A tyrosine on one of the target's helices marked the site, with a leucine and a proline a turn away and several loops alongside. The target was an ABC transporter ATP-binding protein from Blautia, possibly a single domain of it, and the binder was a 124-residue nanobody.

Target sequence: MDEMCLEMCKITRWERGYRLILDHVDFSVHKKEKVLIRGKIQEDIRQMFLVASGVTAAQEGTCRISRAGIIPEQFPDLERMRAMDYLLLPLLTQGYERKQAWEQIKPVVKASTLWEKRMIYVKNLTAYEKVVLLSIAALSTEPEILLAGDGISKMTEEERKKYGTWISGRLADSGMAFAAFGNLWEDILCFDRICEIQNGHLLEIHNTREEKG

Starting nanobody: QVQLVESGGGSVQAGGSLRLSCAASGSISSINAMAWFRQAPGKGREGVAVISGNGYYADAVKGRFTISQDNAKNTLYLQMNSLKPEDTAMYYCAAYTYFPGFGIWSHPSLVDYWGQGTQVTVSS

Structure prediction before any mutation:
């Protein structure tokens, strides 16, 4: 089904110093699509992620997104919050009781490296473990689309491969759309569409959904 | 270290409007998001609205309250329209050095800096 989960229309974004980062960009993600956004300038990728996720407003254009999970690029620096407590927050925000929330996410936590680390403070987790933490939190509400920033760039190559295997399992047959923002995602996952930011424009480099049998 | 100072609270009749302000000072470059929370007597602090670029709102105030900020003056605002007696509370400015995400921002344990609060009283 070609239902849109993310739609950006004529998005224009510039930053202090007058550099045009996005110039009337059109972009969409449909249900079940896996899309990669890459580029030569990391800040351009980051700004597109921030606009798509609603963290930063564009100066022009519109962005509409379905119910979303967000895996941010920035890591939490929570001194006194344990991993388990952080993981419960999305469902608690939706009105779940604490025990109910835990029972819902426990299987995913058990299937991750965070099971053994669930009582460890978030600040003491490795970059790999923090991205897994953020991923589980984003997935816990069963979103229609998942947006992922460039947190994987802070892992080692070995850790990125391990993460890729793990997240692939979470995305398989989910019906969830997925948009990844960062150059290193291509090394660990396969995508239906690959788009590249060049000089303020978004160019589609590869589209397997248009490759008909 | 960040200091947050609220102003603009007061008493108003139901249906009226108020505009709250929060001036931020100190290490303000470390702030990634700002929010308003409120606390009625005998209750916990609850999230009202958060802004990092776009504003997001608790269901109880959506359509009535507008969060905004003036980055040049490092000031956060809350425009409160169509006020109801249940909006009566102490309102707190909050700042995050790490943006916690739009699904969890409303949990007070994620806030890094709090203001002292400003009282809003709505009479029927």
């Amino acid at each position: 089904m070609d239902e849109m989960c993310l739609e950006m229309c004529k998005i224009t974004r510039w930053e202090r110093g007058y550099r045009l980062i996005l110039d009337h960009v059109d972009f969409s993600v449909h249900k079940k699509e896996k899309v990669l956004i890459r580029g030569k300038i990391q800040e351009d990728i980051r700004q597109m992620f921030l606009v798509a996720s609603g963290v930063t407003a564009a100066q022009e254009g519109t962005c509409r997104i379905s119910r979303a999970g967000i895996i941010p690029e920035q890591f939490p620096d929570l001194e006194r919050m344990r991993a388990m407590d952080y993981l419960l927050l999305p469902l608690l925000t939706q009105g779940y009781e604490r025990k109910q929330a835990w029972e819902q996410i426990k299987p995913v936590v058990k299937a991750s490296t965070l099971w053994e680390k669930r009582m460890i403070y978030v600040k003491n987790l490795t970059a790999y473990e923090k991205v897994v933490l953020l991923s589980i939190a984003a997935l816990s509400t069963e979103p229609e689309i998942l947006l992922a920033g460039d947190g994987i760039s802070k892992m080692t190559e070995e850790e990125r491969k391990k993460y890729g295997t793990w997240i692939s399992g979470r995305l398989a047959d989910s019906g969830m759309a997925f948009a990844a923002f960062g150059n290193l995602w291509e090394d660990i996952l396969c995508f239906d569409r690959i788009c590249e930011i060049q000089n303020g424009h978004l160019l589609e480099i590869h589209n397997t959904r248009e490759e008909k049998g | 270290q960040v200091q947050l100072v609220e102003s603009g609270g007061g008493s108003v009749q139901a249906g009226g409007s108020l505009r709250l302000s929060c001036a931020a000072s100190g290490s303000i470059s470390s702030i990634n998001a700002m929010a308003w929370f409120r606390q009625a007597p005998g209750k916990g602090r609850e999230g009202v609205a958060v802004i990092s670029g776009n504003g997001y709102y608790a269901d109880a105030v959506k359509g009535r309250f507008t969060i905004s900020q003036d980055n040049a003056k490092n000031t956060l605002y809350l425009q409160m329209n169509s006020l109801k007696p249940e909006d009566t509370a102490m309102y707190y400015c909050a700042a995050y050095t790490y943006f916690p995400g739009f699904g969890i921002w409303s949990h007070p344990s994620l806030v890094d800096y709090w203001g002292q609060g400003t009282q809003v009283t709505v009479s029927s």

Every statement about binding here rests on a prediction, with structures and outcomes alike computed rather than measured. Numbering runs sequentially along each chain, without an antibody scheme.

At the start, the nanobody's CDR2 hydrogen-bonded to the backbone of target Gly54 and Val55. CDR3 supplied the rest, reaching across the target's loops to the helix bearing that tyrosine, Tyr86.

The first design was Ser106Asn + Leu110Met, both in CDR3. Ser106 had grazed target Thr93, while Leu110 lay against target Leu78, Met81 and Leu89. In the prediction, the binder bearing this pair greatly underperformed the starting design and had no reliable pose. Disturbing the leucine's hydrophobic seat may have contributed, but the edits could not be separated.

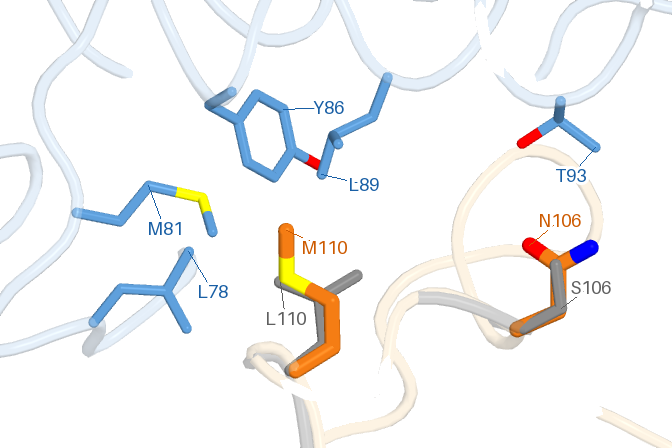
Leu110Met and Ser106Asn near target Leu78, Met81, Leu89 and Thr93, with old side chains gray, new ones orange and target residues blue. The close-ups each come from a single predicted structure, whose polar contacts are dashed; the description keeps to bonds found in a majority of the models.

Pro100Ala + Ile104Leu + Ser109Ala came next. Ile104 had rested on target Tyr86, Leu89 and Pro90, while Pro100 and Ser109 brushed target Tyr86 and Met81, respectively. With these edits, the binder was expected to bind far less tightly, and its placement became uncertain. Removing the proline may have loosened CDR3.

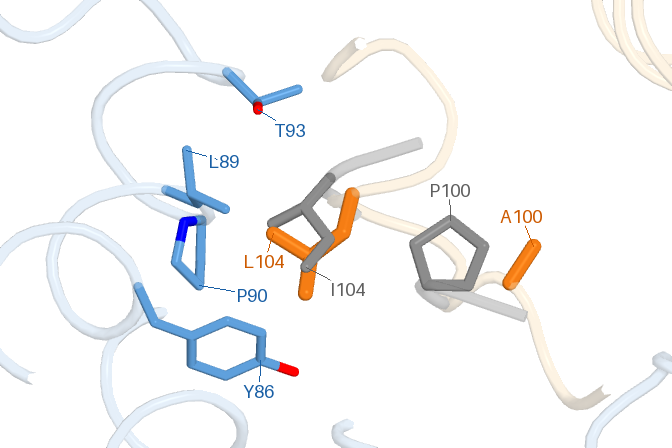
Ile104Leu and Pro100Ala beside target Tyr86, Leu89, Pro90 and Thr93.

Asn54Asp + Phe99Leu + Leu110Gln involved both binding loops. In CDR2, Asn54 had hydrogen-bonded to the backbone of target Gly54; in CDR3, Phe99 covered target Val55 and Leu110 occupied its hydrophobic seat. Once these edits were made, the modelled binder bound much more loosely, with no dependable pose. A charge beside backbone carbonyls and an amide among hydrophobic side chains were both plausible costs.

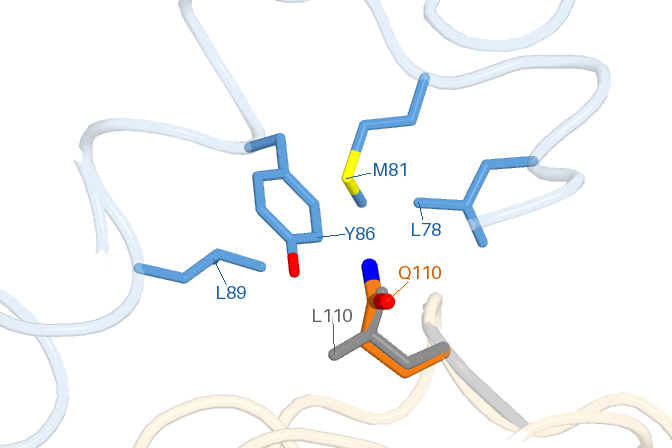
Leu110Gln among target Leu78, Met81, Tyr86 and Leu89.

Phe102Pro + Ser109Ile + Leu110Met replaced the CDR3 ring lying over target Gly54 and Val55, along with both residues next to target Met81. Modelled in complex with the target, this design seemed a far weaker binder. It could not be placed with confidence, leaving no contacts to explain why.

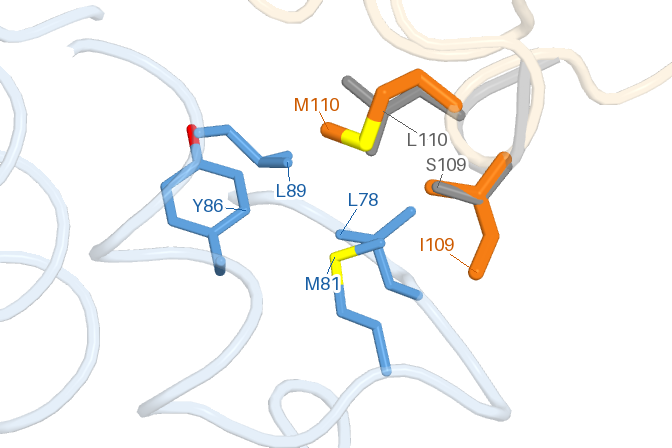
Leu110Met and Ser109Ile near target Leu78, Met81, Tyr86 and Leu89.

Tyr98Ile + Ser109Ile changed the CDR3 tyrosine lying along target Gln74, Phe75 and Pro76, and the serine at the edge of target Met81. All told, this design was predicted to bind more strongly, and it became the working design. Ile98 kept target Phe75 and Pro76, while Ile109 took over the packing against target Met81 from Leu110. An isoleucine should suit a methionine neighbour better than a small hydroxyl does, though neither edit was tested alone.

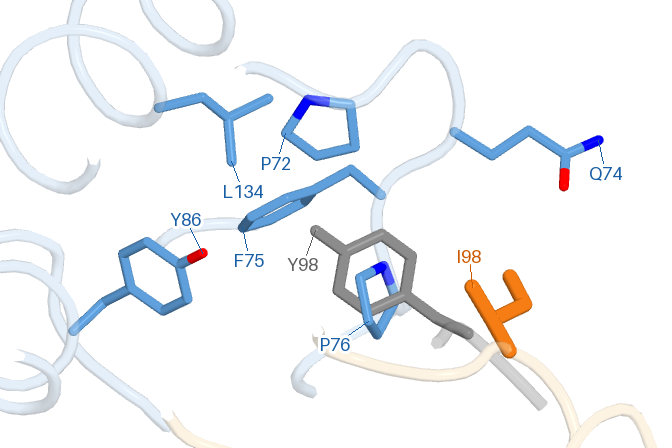
Tyr98Ile beside target Pro72, Gln74, Phe75, Pro76 and Tyr86.

Phe102Pro + Ile104Leu followed. Phe102 had been leaning on target Gly54, and Ile104 on target Tyr86, Leu89 and Pro90. On this prediction, the pair would make binding stronger, and both edits were carried forward. Leu104 kept the same partners, and Pro102 only skimmed target Ser53 and Gly54. In CDR2, Asn54 gained packing against target Ala57, and Tyr56 a hydrogen bond to the backbone of target Gly54. Perhaps removing the bulky ring let CDR2 settle closer. Each edit had appeared in an earlier losing design, so context evidently mattered.

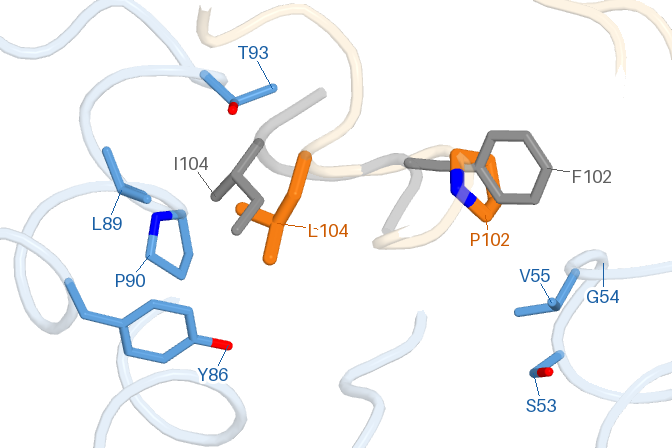
Ile104Leu and Phe102Pro with target Ser53, Gly54, Tyr86, Leu89 and Pro90.

In Ile98Tyr + Leu104Ile + Ser106Asn, the outgoing Ile98 had touched target Pro76, Leu104 had sat on the helix, and Ser106 had no consistent partner. The binder bearing these edits fell far short of the working design in the prediction. Yet Tyr98 reached target Gln74 and Pro76, Ile104 retained the helix contacts, and Asn106 hydrogen-bonded to target Thr93. The contacts did not explain the loss.

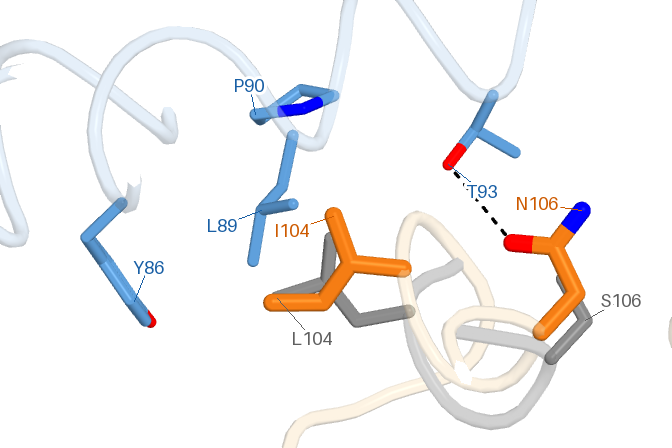
Leu104Ile and Ser106Asn beside target Tyr86, Leu89, Pro90 and Thr93.

The next design was Asn54Gln + Ile109Trp + Asp112Glu. Asn54 had bonded to the backbone of target Gly54 and Thr56 and touched Ala57. Ile109 had met target Met81 and made a backbone hydrogen bond to target Arg80, which Asp112 scarcely reached. With these edits, the binder was expected to bind much less tightly, and no convincing pose emerged. All three side chains grew, so crowding was a possible cause.

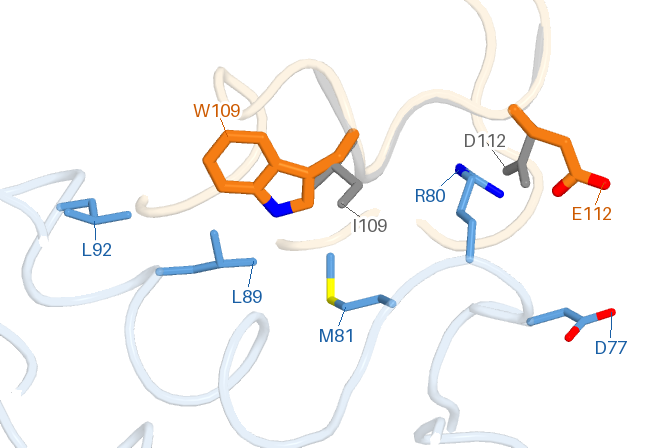
Ile109Trp and Asp112Glu near target Asp77, Arg80, Met81 and Leu89.

Ile98Tyr + Ser106Asn again replaced the isoleucine on target Pro76 and the unengaged serine, this time leaving Leu104 alone. Once the pair was introduced, the modelled binder bound more loosely. Tyr98 packed only against target Pro76, Asn106 grazed target Thr93, and binder Tyr56 gained packing against target Gly54, none of which accounted for the decline. The loss was smaller than with Leu104Ile included, suggesting that leucine was preferable in this background.

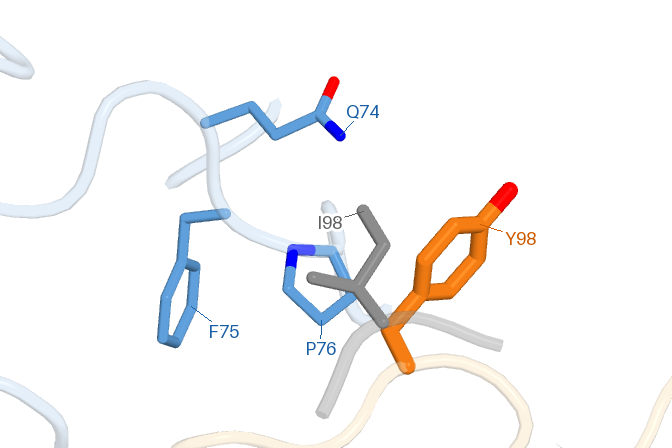
Ile98Tyr alongside target Gln74, Phe75 and Pro76.

Phe99His + Pro102Lys altered the ring covering target Val55 and the proline skimming target Ser53 and Gly54. Modelled with the target, this design appeared a much weaker binder, without a trustworthy pose. Histidine may have been too polar a cover for valine, and lysine would have found no acidic partner in that stretch.

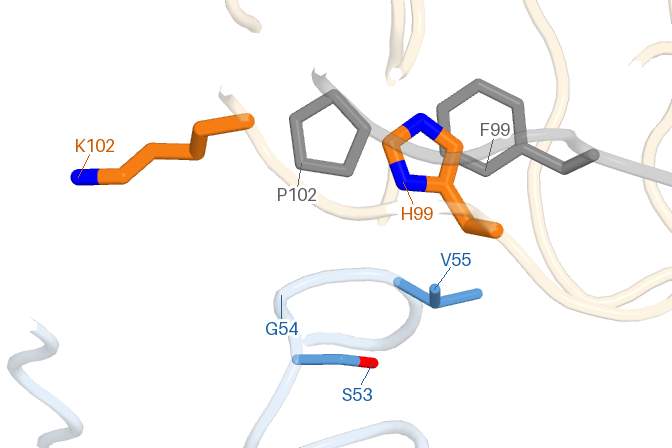
Phe99His and Pro102Lys beside target Ser53, Gly54 and Val55.

His107Trp + Leu110Tyr + Val111Gln lay further along CDR3. His107 had touched target Leu89 and Leu92 and hydrogen-bonded to target Thr93 and the Leu89 backbone. Leu110 had contacted target Leu78 and Leu89, and the Val111 backbone had bonded to target Arg80. All told, the design was computed to bind far more weakly, and its position was unresolved. Two larger aromatics may not have fitted against the helix.

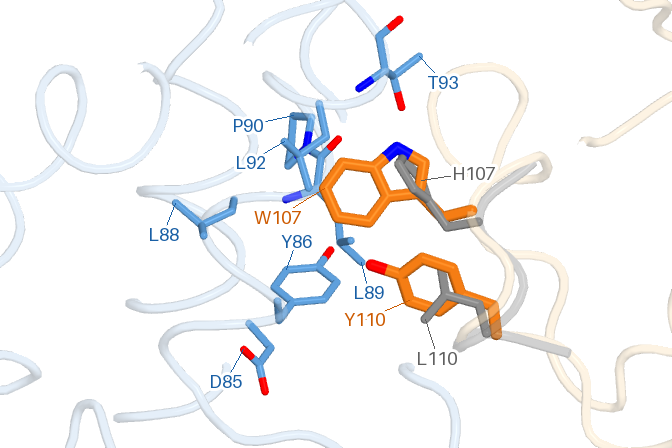
His107Trp and Leu110Tyr near target Asp85, Tyr86, Leu89, Leu92 and Thr93.

Then came Tyr96Leu + Ile98Tyr + Leu110Met. Tyr96, near the base of CDR3, had made no lasting target contact; Ile98 had touched target Pro76, and Leu110 target Leu78 and Leu89. On this prediction, the edits would strengthen binding, and all three entered the working design.

Tyr98 now hydrogen-bonded to the backbone of target Gln74 and nestled among target Gln74, Phe75, Pro76, Leu78 and Tyr86, while the Met110 backbone bonded to target Arg80. Binder Tyr56, Pro100 and Ile109 gained packing against target Gly54, Pro72 and Asp85, respectively, although binder Gly103 and His107 lost their hydrogen bonds to the helix. Since the same tyrosine had returned in two losing designs, the edits at 96 or 110 may have let the loop shift and seat the ring more deeply.

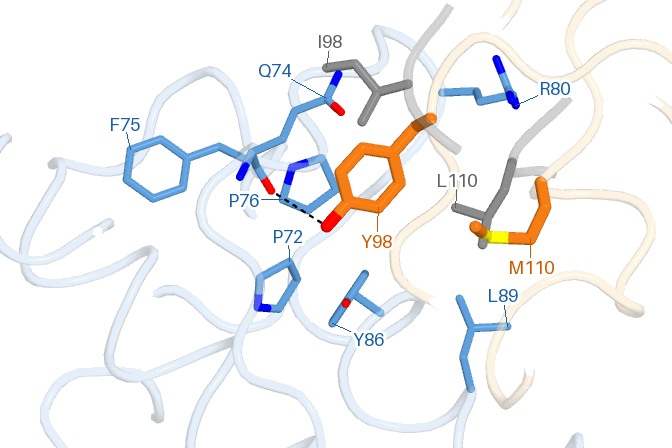
Ile98Tyr and Leu110Met with target Gln74, Phe75, Pro76, Arg80 and Tyr86.

Asn54Ile + Leu104Asn reversed the polarity of two positions. Asn54 had bonded to the backbone of target Thr56 and touched Ala57, while Leu104 lay on target Tyr86, Leu89 and Pro90. The binder bearing both was predicted to underperform the working design by a wide margin, and had no reliable pose. Either edit could have been responsible, since an isoleucine side chain cannot hydrogen-bond and an amide is costly to bury against a hydrophobic patch.

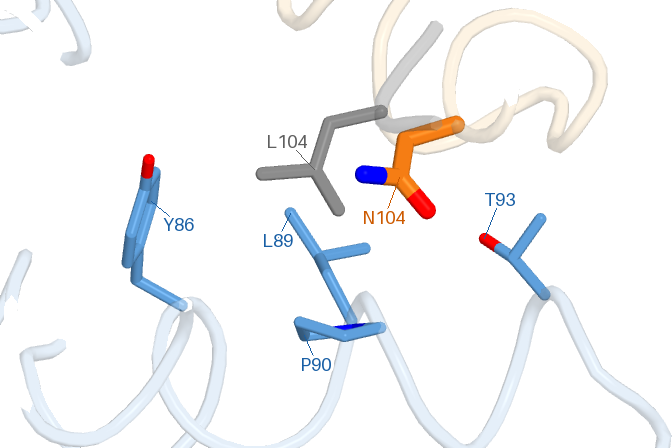
Leu104Asn beside target Tyr86, Leu89, Pro90 and Thr93.

Leu104Ile + Ser106Asn + Met110Leu changed the leucine on that patch, the serine brushing target Thr93, and the methionine whose backbone held target Arg80. With these edits, the binder was expected to bind about as tightly, and the working design stood. Ile104 kept the patch, Asn106 rested against target Thr93, and Leu110 preserved the backbone bond while adding target Leu89. Binder Pro102 lost its contact with target Gly54. Small gains and losses may have cancelled, or this arrangement of CDR3 may have been more tolerant.

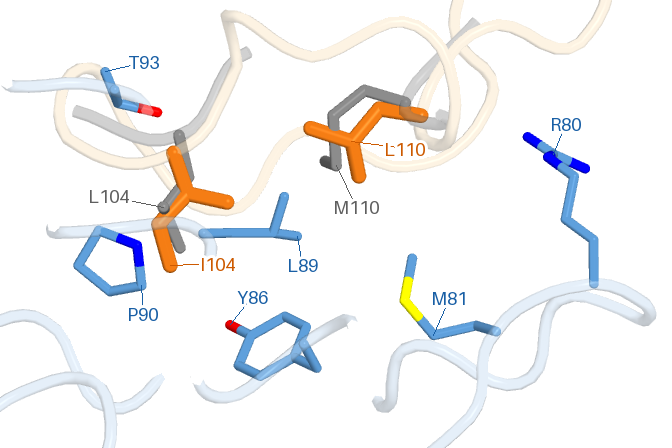
Leu104Ile and Met110Leu near target Arg80, Met81, Tyr86, Leu89 and Pro90.

In Ser52Gln + Pro102Tyr + Leu104Ile, the outgoing CDR2 serine had hydrogen-bonded to the backbone of target Val55, Pro102 had touched target Gly54, and Leu104 had covered the helix patch. Once these edits were in, the modelled binder bound far more loosely and could not be placed with confidence. Because isoleucine at 104 had just been tolerated, added bulk at 52 or 102 seemed the likelier cause.

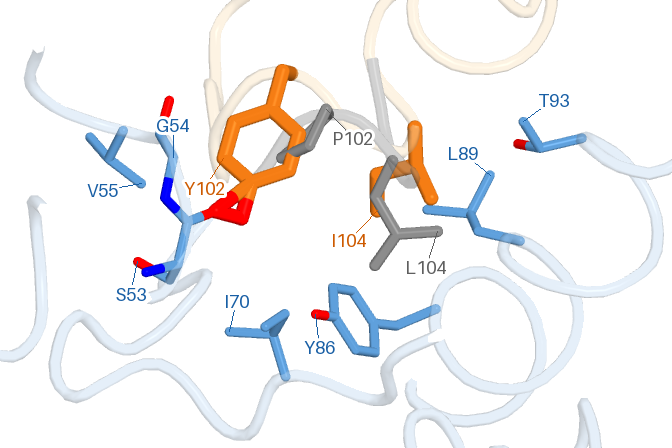
Leu104Ile and Pro102Tyr with target Ser53, Gly54, Val55, Tyr86 and Leu89.

The best design overall carried Tyr96Leu + Phe102Pro + Ile104Leu + Ser109Ile + Leu110Met, with Tyr98 restored. It was predicted to bind far better than the starting nanobody, through a confidently modelled interface.

Final nanobody: QVQLVESGGGSVQAGGSLRLSCAASGSISSINAMAWFRQAPGKGREGVAVISGNGYYADAVKGRFTISQDNAKNTLYLQMNSLKPEDTAMYYCAALTYFPGPGLWSHPIMVDYWGQGTQVTVSS

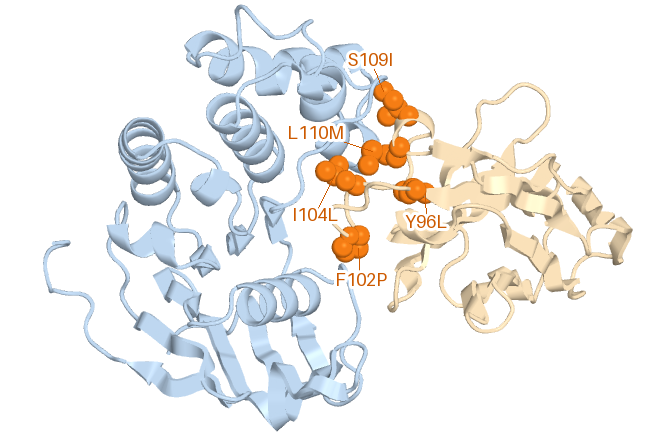
The whole final complex, with the target pale blue, the binder pale orange and side chains that differ from the start as orange spheres.

The predictions favored a binder that spread hydrophobic CDR3 side chains across the site. Leucine at 104, or isoleucine in some backgrounds, covered target Tyr86, Leu89 and Pro90. Isoleucine at 109 lay against target Arg80, Met81, Asp85 and Leu89, phenylalanine at 99 against target Val55, and histidine at 107 against target Leu89 and Leu92. Tyrosine at 98 was favored when it could reach from the target's Gln74 loop to Tyr86. Position 110 accepted methionine or leucine, and a compact proline served at 102.

Polar contacts surrounded this core. Binder Ser52, Asn54 and Tyr56 hydrogen-bonded to the target backbone from Gly54 to Thr56, and Asn32 of CDR1 to target Gln74. Target Arg80 was held by the backbone of binder residues 109 to 111 and a salt bridge from Asp112. The predictions disfavored designs that put polar side chains at binder positions 99, 104 or 110, or larger ones at 52, 54, 102, 107, 109 or 110 than the best design carried. Since the edits always came in groups, these were preferences among combinations, and an edit from a losing design could still deserve another try with different neighbours.